User: How can a binder cover an oily patch on a protein while satisfying the polar and acidic groups around it? That is the problem posed by this site on a Stappia response regulator.

Target: MTARVLIVDDAITLTGFLKDLIEQDGYLVDTADTAGTARAALSAHPPDIVLLDAELPDGTGYALCQSMRGDPLSREIPVVMMSACSRAVDIEKGQALGADAHLAKPFTASELMSVVARLLTETPGLAGRANA

Starting minibinder: MDPRVRRFREYLSRDFATEIELAVSAVLRRGEDDPIYDRWYRRIVERVAEELGLDEEERREVAAVFVELVRERLRELRRAR

Folding the sequences together gives this model.
């Protein structure tokens, strides 16, 4: 069973680059450009991991992460926050709201894929889904 | 440096920094003639041209600036090794 990645970011060029990279490594990728479309995607095609921009047009990624943790459908899905500001305070905020990792923009493909692979391996029930 | 080239460099470096890093990764893995890199480079040019209202000459110029930014970043990474 191939792992599914949901990218939540309104930066269309960046999500296109990320989608191409992640699909090249054998994952399935869905994208959402708002918190609202992300919530719809979580219901329609539950992902195995979410890459989540901290700033969205209709709210914050932190708010979406927090709501995921309150919903049984999504509370165990690993969340990687993507933000331009990754000071300790920002990382602590994400952790307090349930994020599993942070990527500081700009990040490399190596940093991205390492985090994705690690979280998919460390999450119970998902270890066999990591792409070879 | 031409003031327009300087402006394109600043704009790309500010607003597309992650895309440049990902493009560098693609070039390191598969080279500059990789179809994925060609597609990304075209997407960046189209996006910038739309946002700034660029003519054909300016589109070619911003494309050249993007490629040079990627090459500069590659040179930096190779020196840091």
């Amino acid at each position: 069973m191939t792992a599914r990645v949901l990218i939540v970011d309104d930066a269309i060029t960046l999500t296109g680059f990320l989608k191409d990279l992640i699909e090249q490594d054998g994952y399935l990728v869905d994208t959402a450009d708002t918190a609202g479309t992300a919530r719809a995607a979580l219901s329609a095609h539950p992902p195995d991991i979410v890459l989540l921009d901290a700033e969205l047009p209709d709210g914050t990624g932190y708010a979406l992460c927090q709501s995921m943790r309150g919903d049984p459908l999504s509370r165990e899905i690993p969340v990687v926050m993507m933000s331009a500001c990754s000071r300790a305070v920002d990382i602590e905020k994400g952790q307090a709201l349930g994020a599993d990792a942070h990527l500081a923009k700009p990040f490399t493909a190596s940093e991205l894929m390492s985090v994705v692979a690690r979280l998919l391996t460390e999450t119970p029930g998902l270890a066999g889904r990591a792409n070879a | 440096m031409d003031p327009r080239v300087r402006r394109f460099r600043e704009y790309l470096s500010r607003d597309f920094a992650t895309e440049i890093e990902l493009a560098v990764s693609a070039v390191l893995r598969r080279g500059e003639d990789d179809p994925i890199y060609d597609r990304w480079y075209r997407r960046i040019v189209e996006r910038v041209a739309e946002e700034l209202g660029l003519d054909e000459e300016e589109r070619r110029e911003v494309a050249a600036v993007f490629v040079e930014l990627v090459r500069e970043r590659l040179r930096e990474l190779r020196r840091a090794r």

Reply: It has to match both shape and chemistry. All structures and binding outcomes here are computed predictions, not measurements. Each candidate is compared with the template, the best design so far.

User: Binder E19, in helix 1, touches target T13, L14 and F17, hydrogen-bonding to T13 and the L14 backbone. Is the swap E19L expected to increase affinity?

Reply: No; a decrease is expected. Leucine touches the same residues but cannot form those hydrogen bonds, which probably explains the loss.

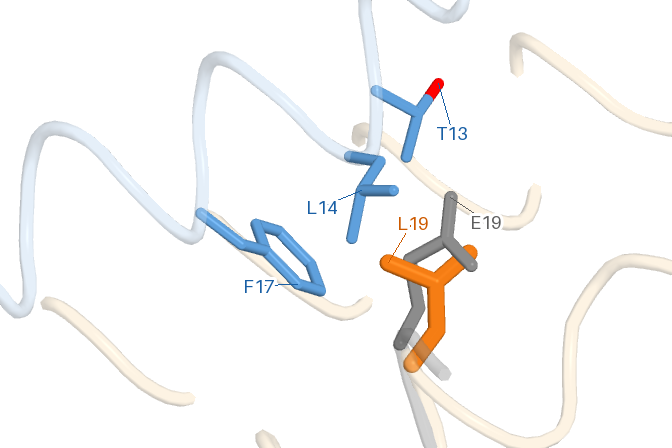
E19L beside target T13, L14 and F17, with the old side chain gray, the new one orange and the target blue. These views use one predicted model apiece and draw its polar contacts as dashes; the text goes by what most predictions agree on, which may be fewer bonds.

User: Binder L22 nestles against target F17, L18, L21, T108 and A109. Is L22W better, worse or the same?

Reply: Much worse, by prediction. No reliable binding arrangement emerges; tryptophan may be too bulky for this hydrophobic spot.

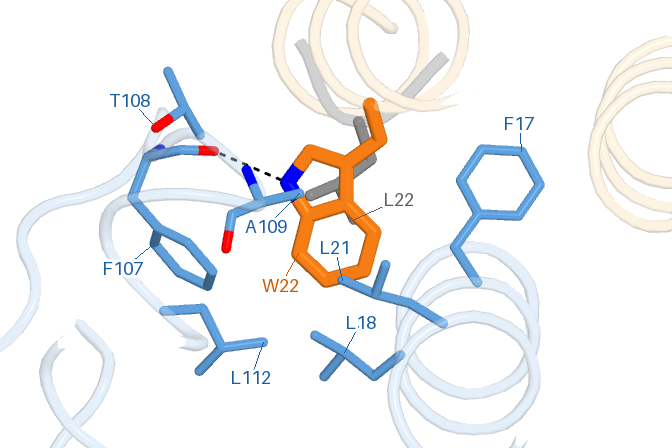
L22W among target F17, L18, L21 and A109.

User: Binder loop residue D34 has no stable contact, and I36, in helix 2, touches target Q24. Which way do D34N and I36V together shift affinity?

Reply: Upward; predicted affinity rises, and this becomes the template. N34 hydrogen-bonds to target Q24, while V36 meets target F17, D20, L21 and Q24. Removing a charge near an acidic surface and trimming a side chain may allow closer seating, though neither swap can be credited alone.

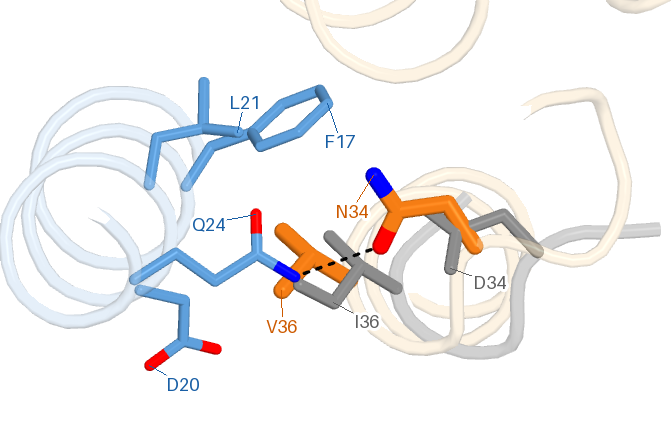
D34N and I36V with target F17, D20, L21 and Q24.

User: Binder L22 sits in the oily patch, and S25 hydrogen-bonds to the backbone of target A109. Characterise the outcome of L22Y with S25W.

Reply: Severely impaired binding is predicted, with no dependable placement. Both larger rings could crowd the interface.

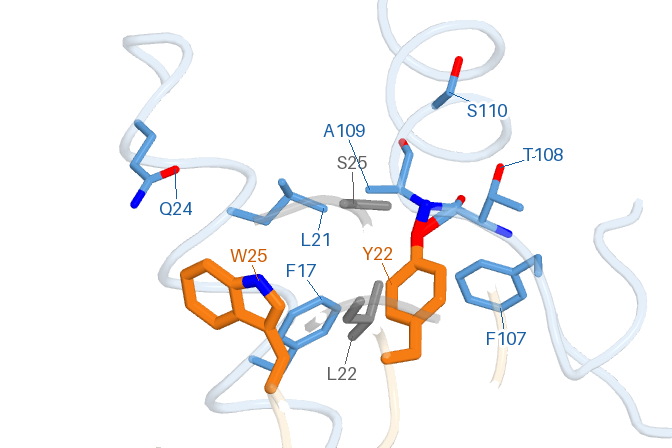
L22Y and S25W near target F17, L21 and A109.

User: Binder R79, in helix 3, makes no lasting target contact. How does R79A affect recognition?

Reply: Modelled recognition looks essentially the same. Alanine makes no lasting contact either, presumably lying outside the interface. The template keeps R79.

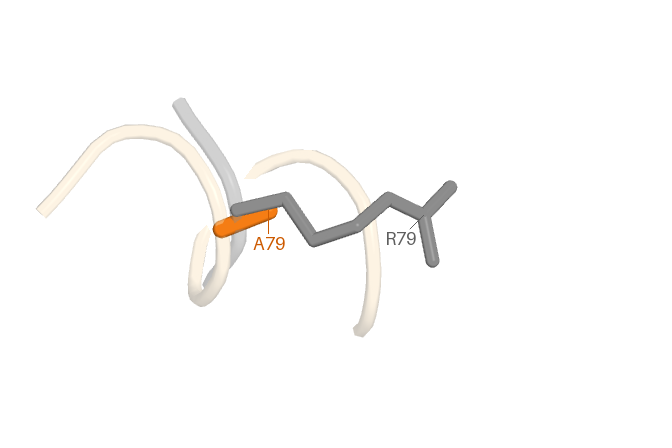
R79A, with no target residue near enough to draw.

User: Binder A26 just grazes target L21. Is the effect of A26R on affinity positive, negative or null?

Reply: Strongly negative in the prediction, which leaves the binder's position uncertain. There is probably little room for a long, charged side chain beside that leucine.

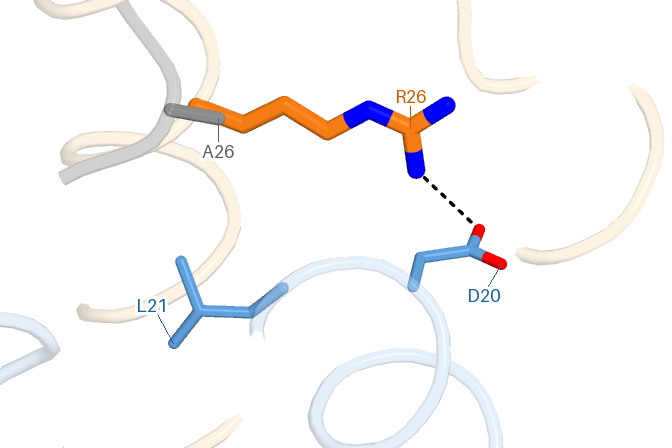
A26R beside target D20 and L21.

User: Binder A23 rests against target F17. Is A23I expected to increase affinity?

Reply: No; a large decrease is expected. Isoleucine still touches F17, but binder E19 loses its hydrogen bond and contact with target T13. The added bulk may nudge helix 1 out of position.

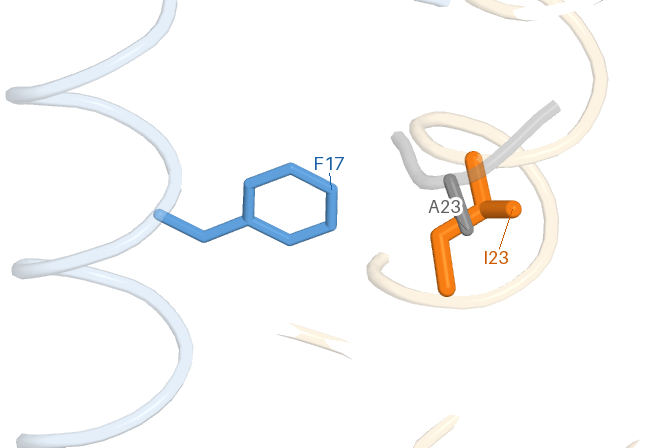
A23I beside target F17.

User: Binder S25 touches target A109 and bonds to its backbone. Is S25I better, worse or the same?

Reply: Predicted binding is much worse, and no convincing complex forms. Isoleucine lacks the hydroxyl and adds bulk, both plausible liabilities against a backbone.

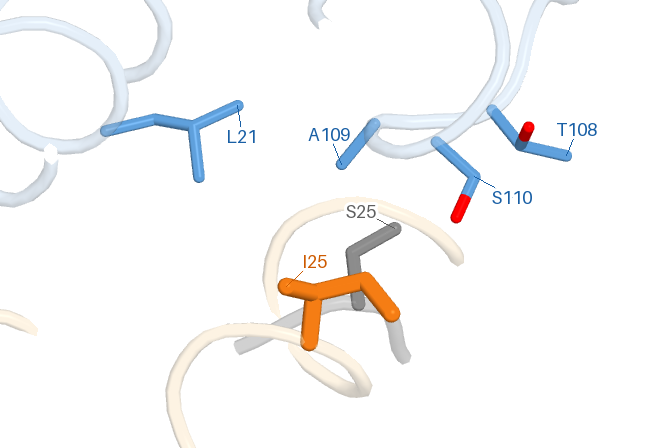
S25I near target L21, T108, A109 and S110.

User: Binder E19 bonds to target T13 and L14, while binder I44 contacts target T13 and F17. Predict the direction for E19S with I44Q.

Reply: Downward; predicted affinity drops sharply, with no trustworthy arrangement. Serine may be too short for glutamate's hydrogen bonds, but the two swaps' effects cannot be separated.

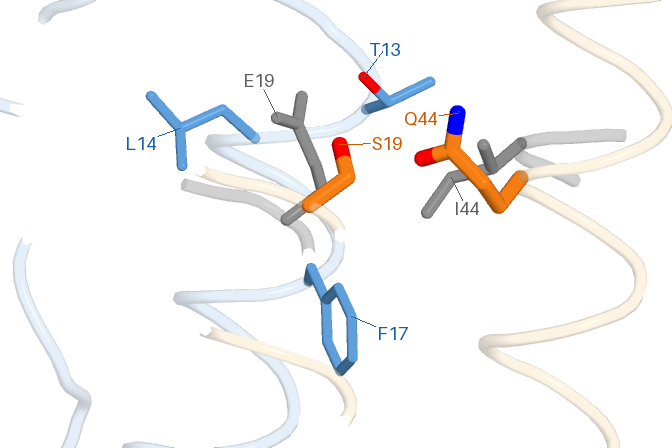
E19S and I44Q overlaid on the template's pose, with target T13, L14 and F17.

User: Binder V36 meets target F17, D20, L21 and Q24. Characterise the outcome of V36Y.

Reply: Impaired binding is predicted. Tyrosine keeps target D20 and Q24 but loses F17 and L21, suggesting that the ring cannot tuck in as valine does.

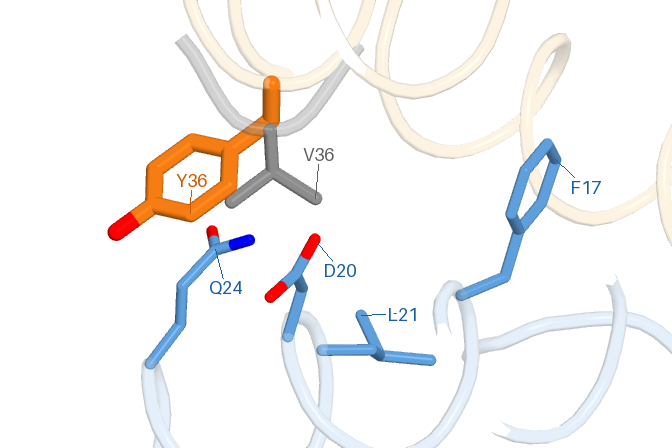
V36Y with target F17, D20, L21 and Q24.

User: Binder L22 contacts target F17, L18, L21 and A109, and binder R30 only brushes target Q24. How do L22M and R30M affect recognition?

Reply: Modelled recognition suffers badly, and the docking is uncertain. Methionine is hydrophobic too, so leucine's shape may matter, although losing arginine near an acidic surface could also contribute.

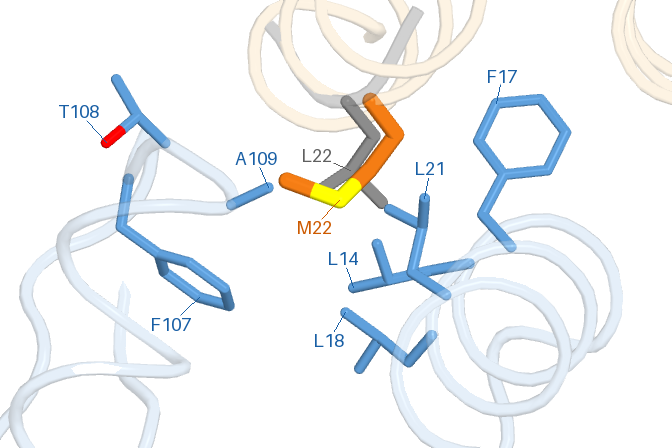
L22M among target F17, L18, L21 and F107.

User: Binder N34 hydrogen-bonds to target Q24, and binder I44 touches target T13 and F17. Is N34L with I44F positive, negative or null?

Reply: Strongly negative, by prediction, with no reliable placement. A lost hydrogen bond, crowding by phenylalanine, or both could be responsible.

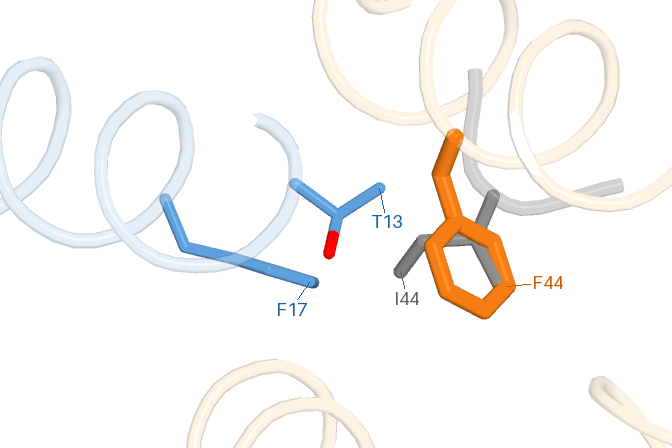
I44F beside target T13 and F17.

User: Is N34L alone, replacing that same partner of target Q24, expected to increase affinity?

Reply: No; a large decrease is expected. Leucine finds no stable contact, and the bond to Q24 disappears, so this spot seems to suit a neutral amide. This swap suffices for a heavy loss, leaving the effect of I44F unknown.

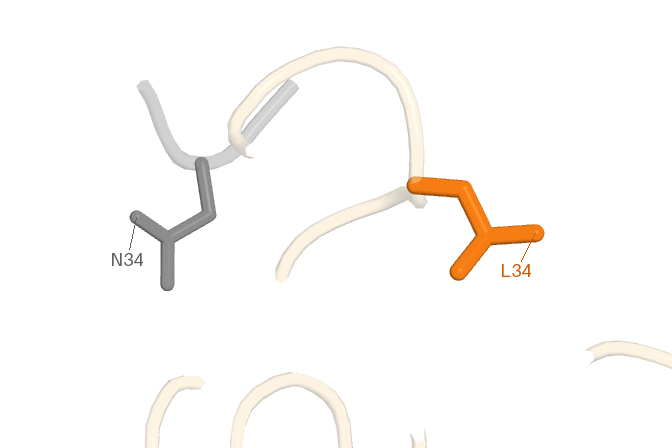
N34L, with the template overlaid on the candidate's pose and no target residue near enough to draw.

User: Binder S25 bonds to the target A109 backbone. Is S25D better, worse or the same?

Reply: Much worse, as modelled. Aspartate keeps that bond, but others vanish, including binder N34's to target Q24. A negative charge may be poorly tolerated here, disturbing the wider fit.

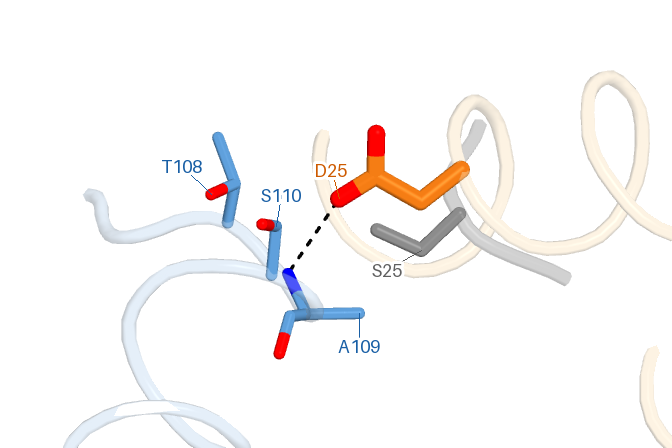
S25D beside target T108, A109 and S110.

User: Binder V24, in helix 1, has no persistent target contact. Which way does V24A shift affinity?

Reply: Upward; predicted affinity rises greatly, making this the template. Alanine has no persistent contact either. Binder E21 gains target P106, and binder L22 gains target F107 and T108 while losing A109; a few other contacts also go. The smaller residue may let the helix settle differently, but direct contacts do not explain the gain.

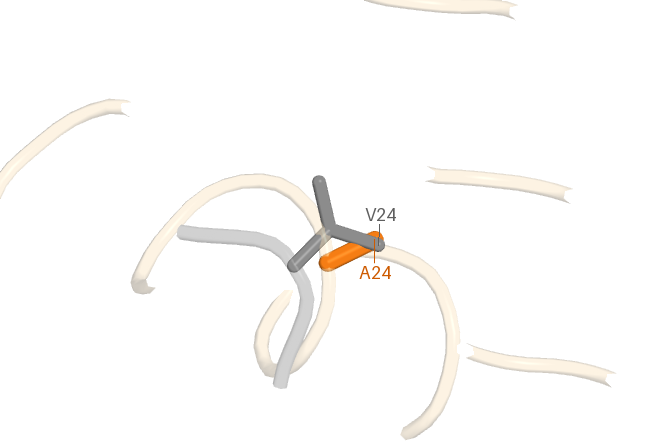
V24A, with no target residue near enough to draw.

User: Binder I44 now rests on target F17. Characterise the outcome of I44T.

Reply: Essentially unchanged binding is predicted. Threonine only skims target T13 and F17, and binder E19 loses its bond to T13, so neither that bond nor I44's packing appears indispensable here. The template keeps I44.

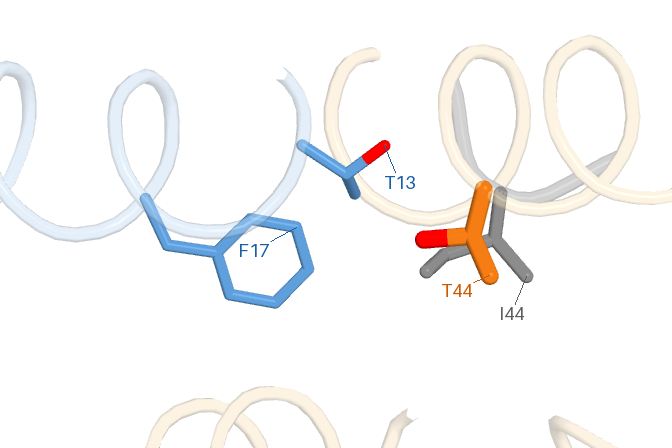
I44T beside target T13 and F17.

User: Binder L22 now contacts target F17, L18, L21, F107 and T108, and binder V36 touches target D20. How do L22E and V36I affect recognition?

Reply: Predicted recognition suffers greatly, with no credible arrangement. Burying a charge in the oily patch is a likely cause, though this pair does not isolate it.

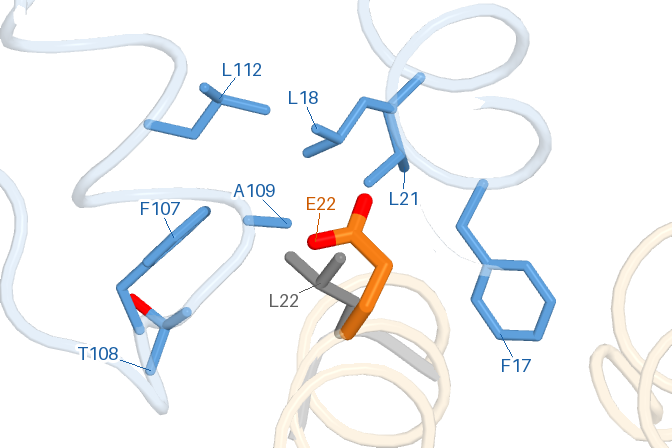
L22E overlaid on the template's pose, among target F17, L18, L21 and F107.

User: Binder E19 bonds to target T13 and L14; binder W40 covers target F17, D20 and L21 and hydrogen-bonds to D20. Is E19M with W40I positive, negative or null?

Reply: Strongly negative for predicted affinity. M19 retains target L14 and F17, and I40 retains target F17 and D20, but their hydrogen bonds are gone. Greasy contact alone apparently cannot replace them, though each swap's share is unknown.

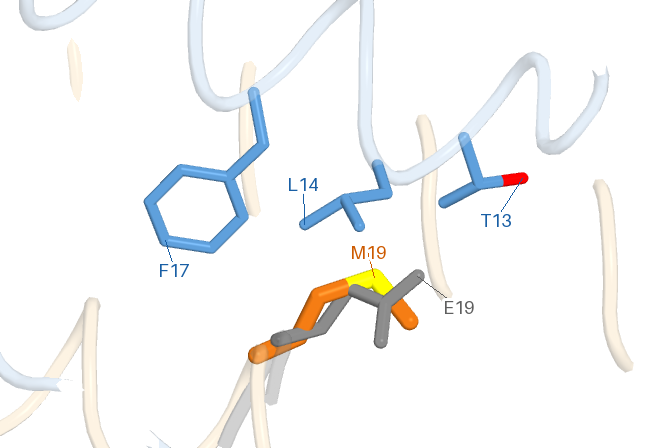
E19M beside target T13, L14 and F17.

User: Which design comes out best overall?

Reply: The one carrying V24A, D34N and I36V, which is predicted to bind far better than the start, with a confidently modelled interface.

Its sequence: MDPRVRRFREYLSRDFATEIELAASAVLRRGEDNPVYDRWYRRIVERVAEELGLDEEERREVAAVFVELVRERLRELRRAR

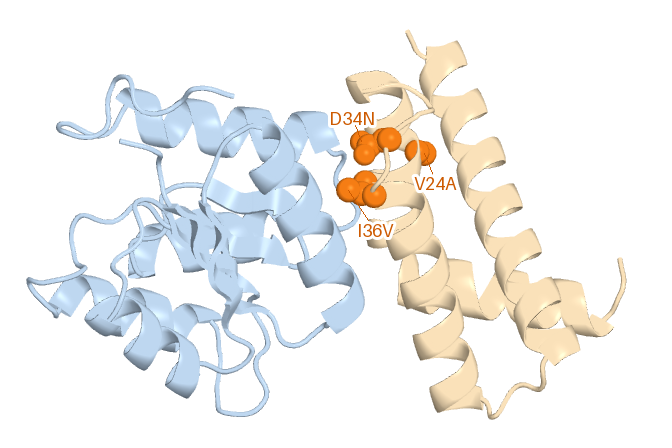
The final complex, with the target pale blue, the binder pale orange and side chains changed from the start as orange spheres.

User: What does this target want from a binder?

Reply: The predictions favor a closely fitted hydrophobic centre ringed by hydrogen bonds. At the centre, binder L22 lies against target F17, L18, L21 and F107, while binder W40 covers target F17 and L21 and bonds to D20. Around them, the favored binder residues are glutamate at 19 for target T13 and L14, a small neutral serine at 25 for the target A109 backbone, and asparagine at 34 for target Q24. Binder arginines 29, 30, 39 and 43 pair with target D25 or D20, although no single swap tests them.

The predictions also favor small binder side chains nearby: alanine at 23, 24 and 26, and valine at 36. Threonine at 44 and alanine at 79 are tolerated. They argue against added bulk at 22, 23, 25, 26 or 36, negative charge at 25, and trading the hydrogen-bonding residues at 19, 25 or 34 for purely oily ones.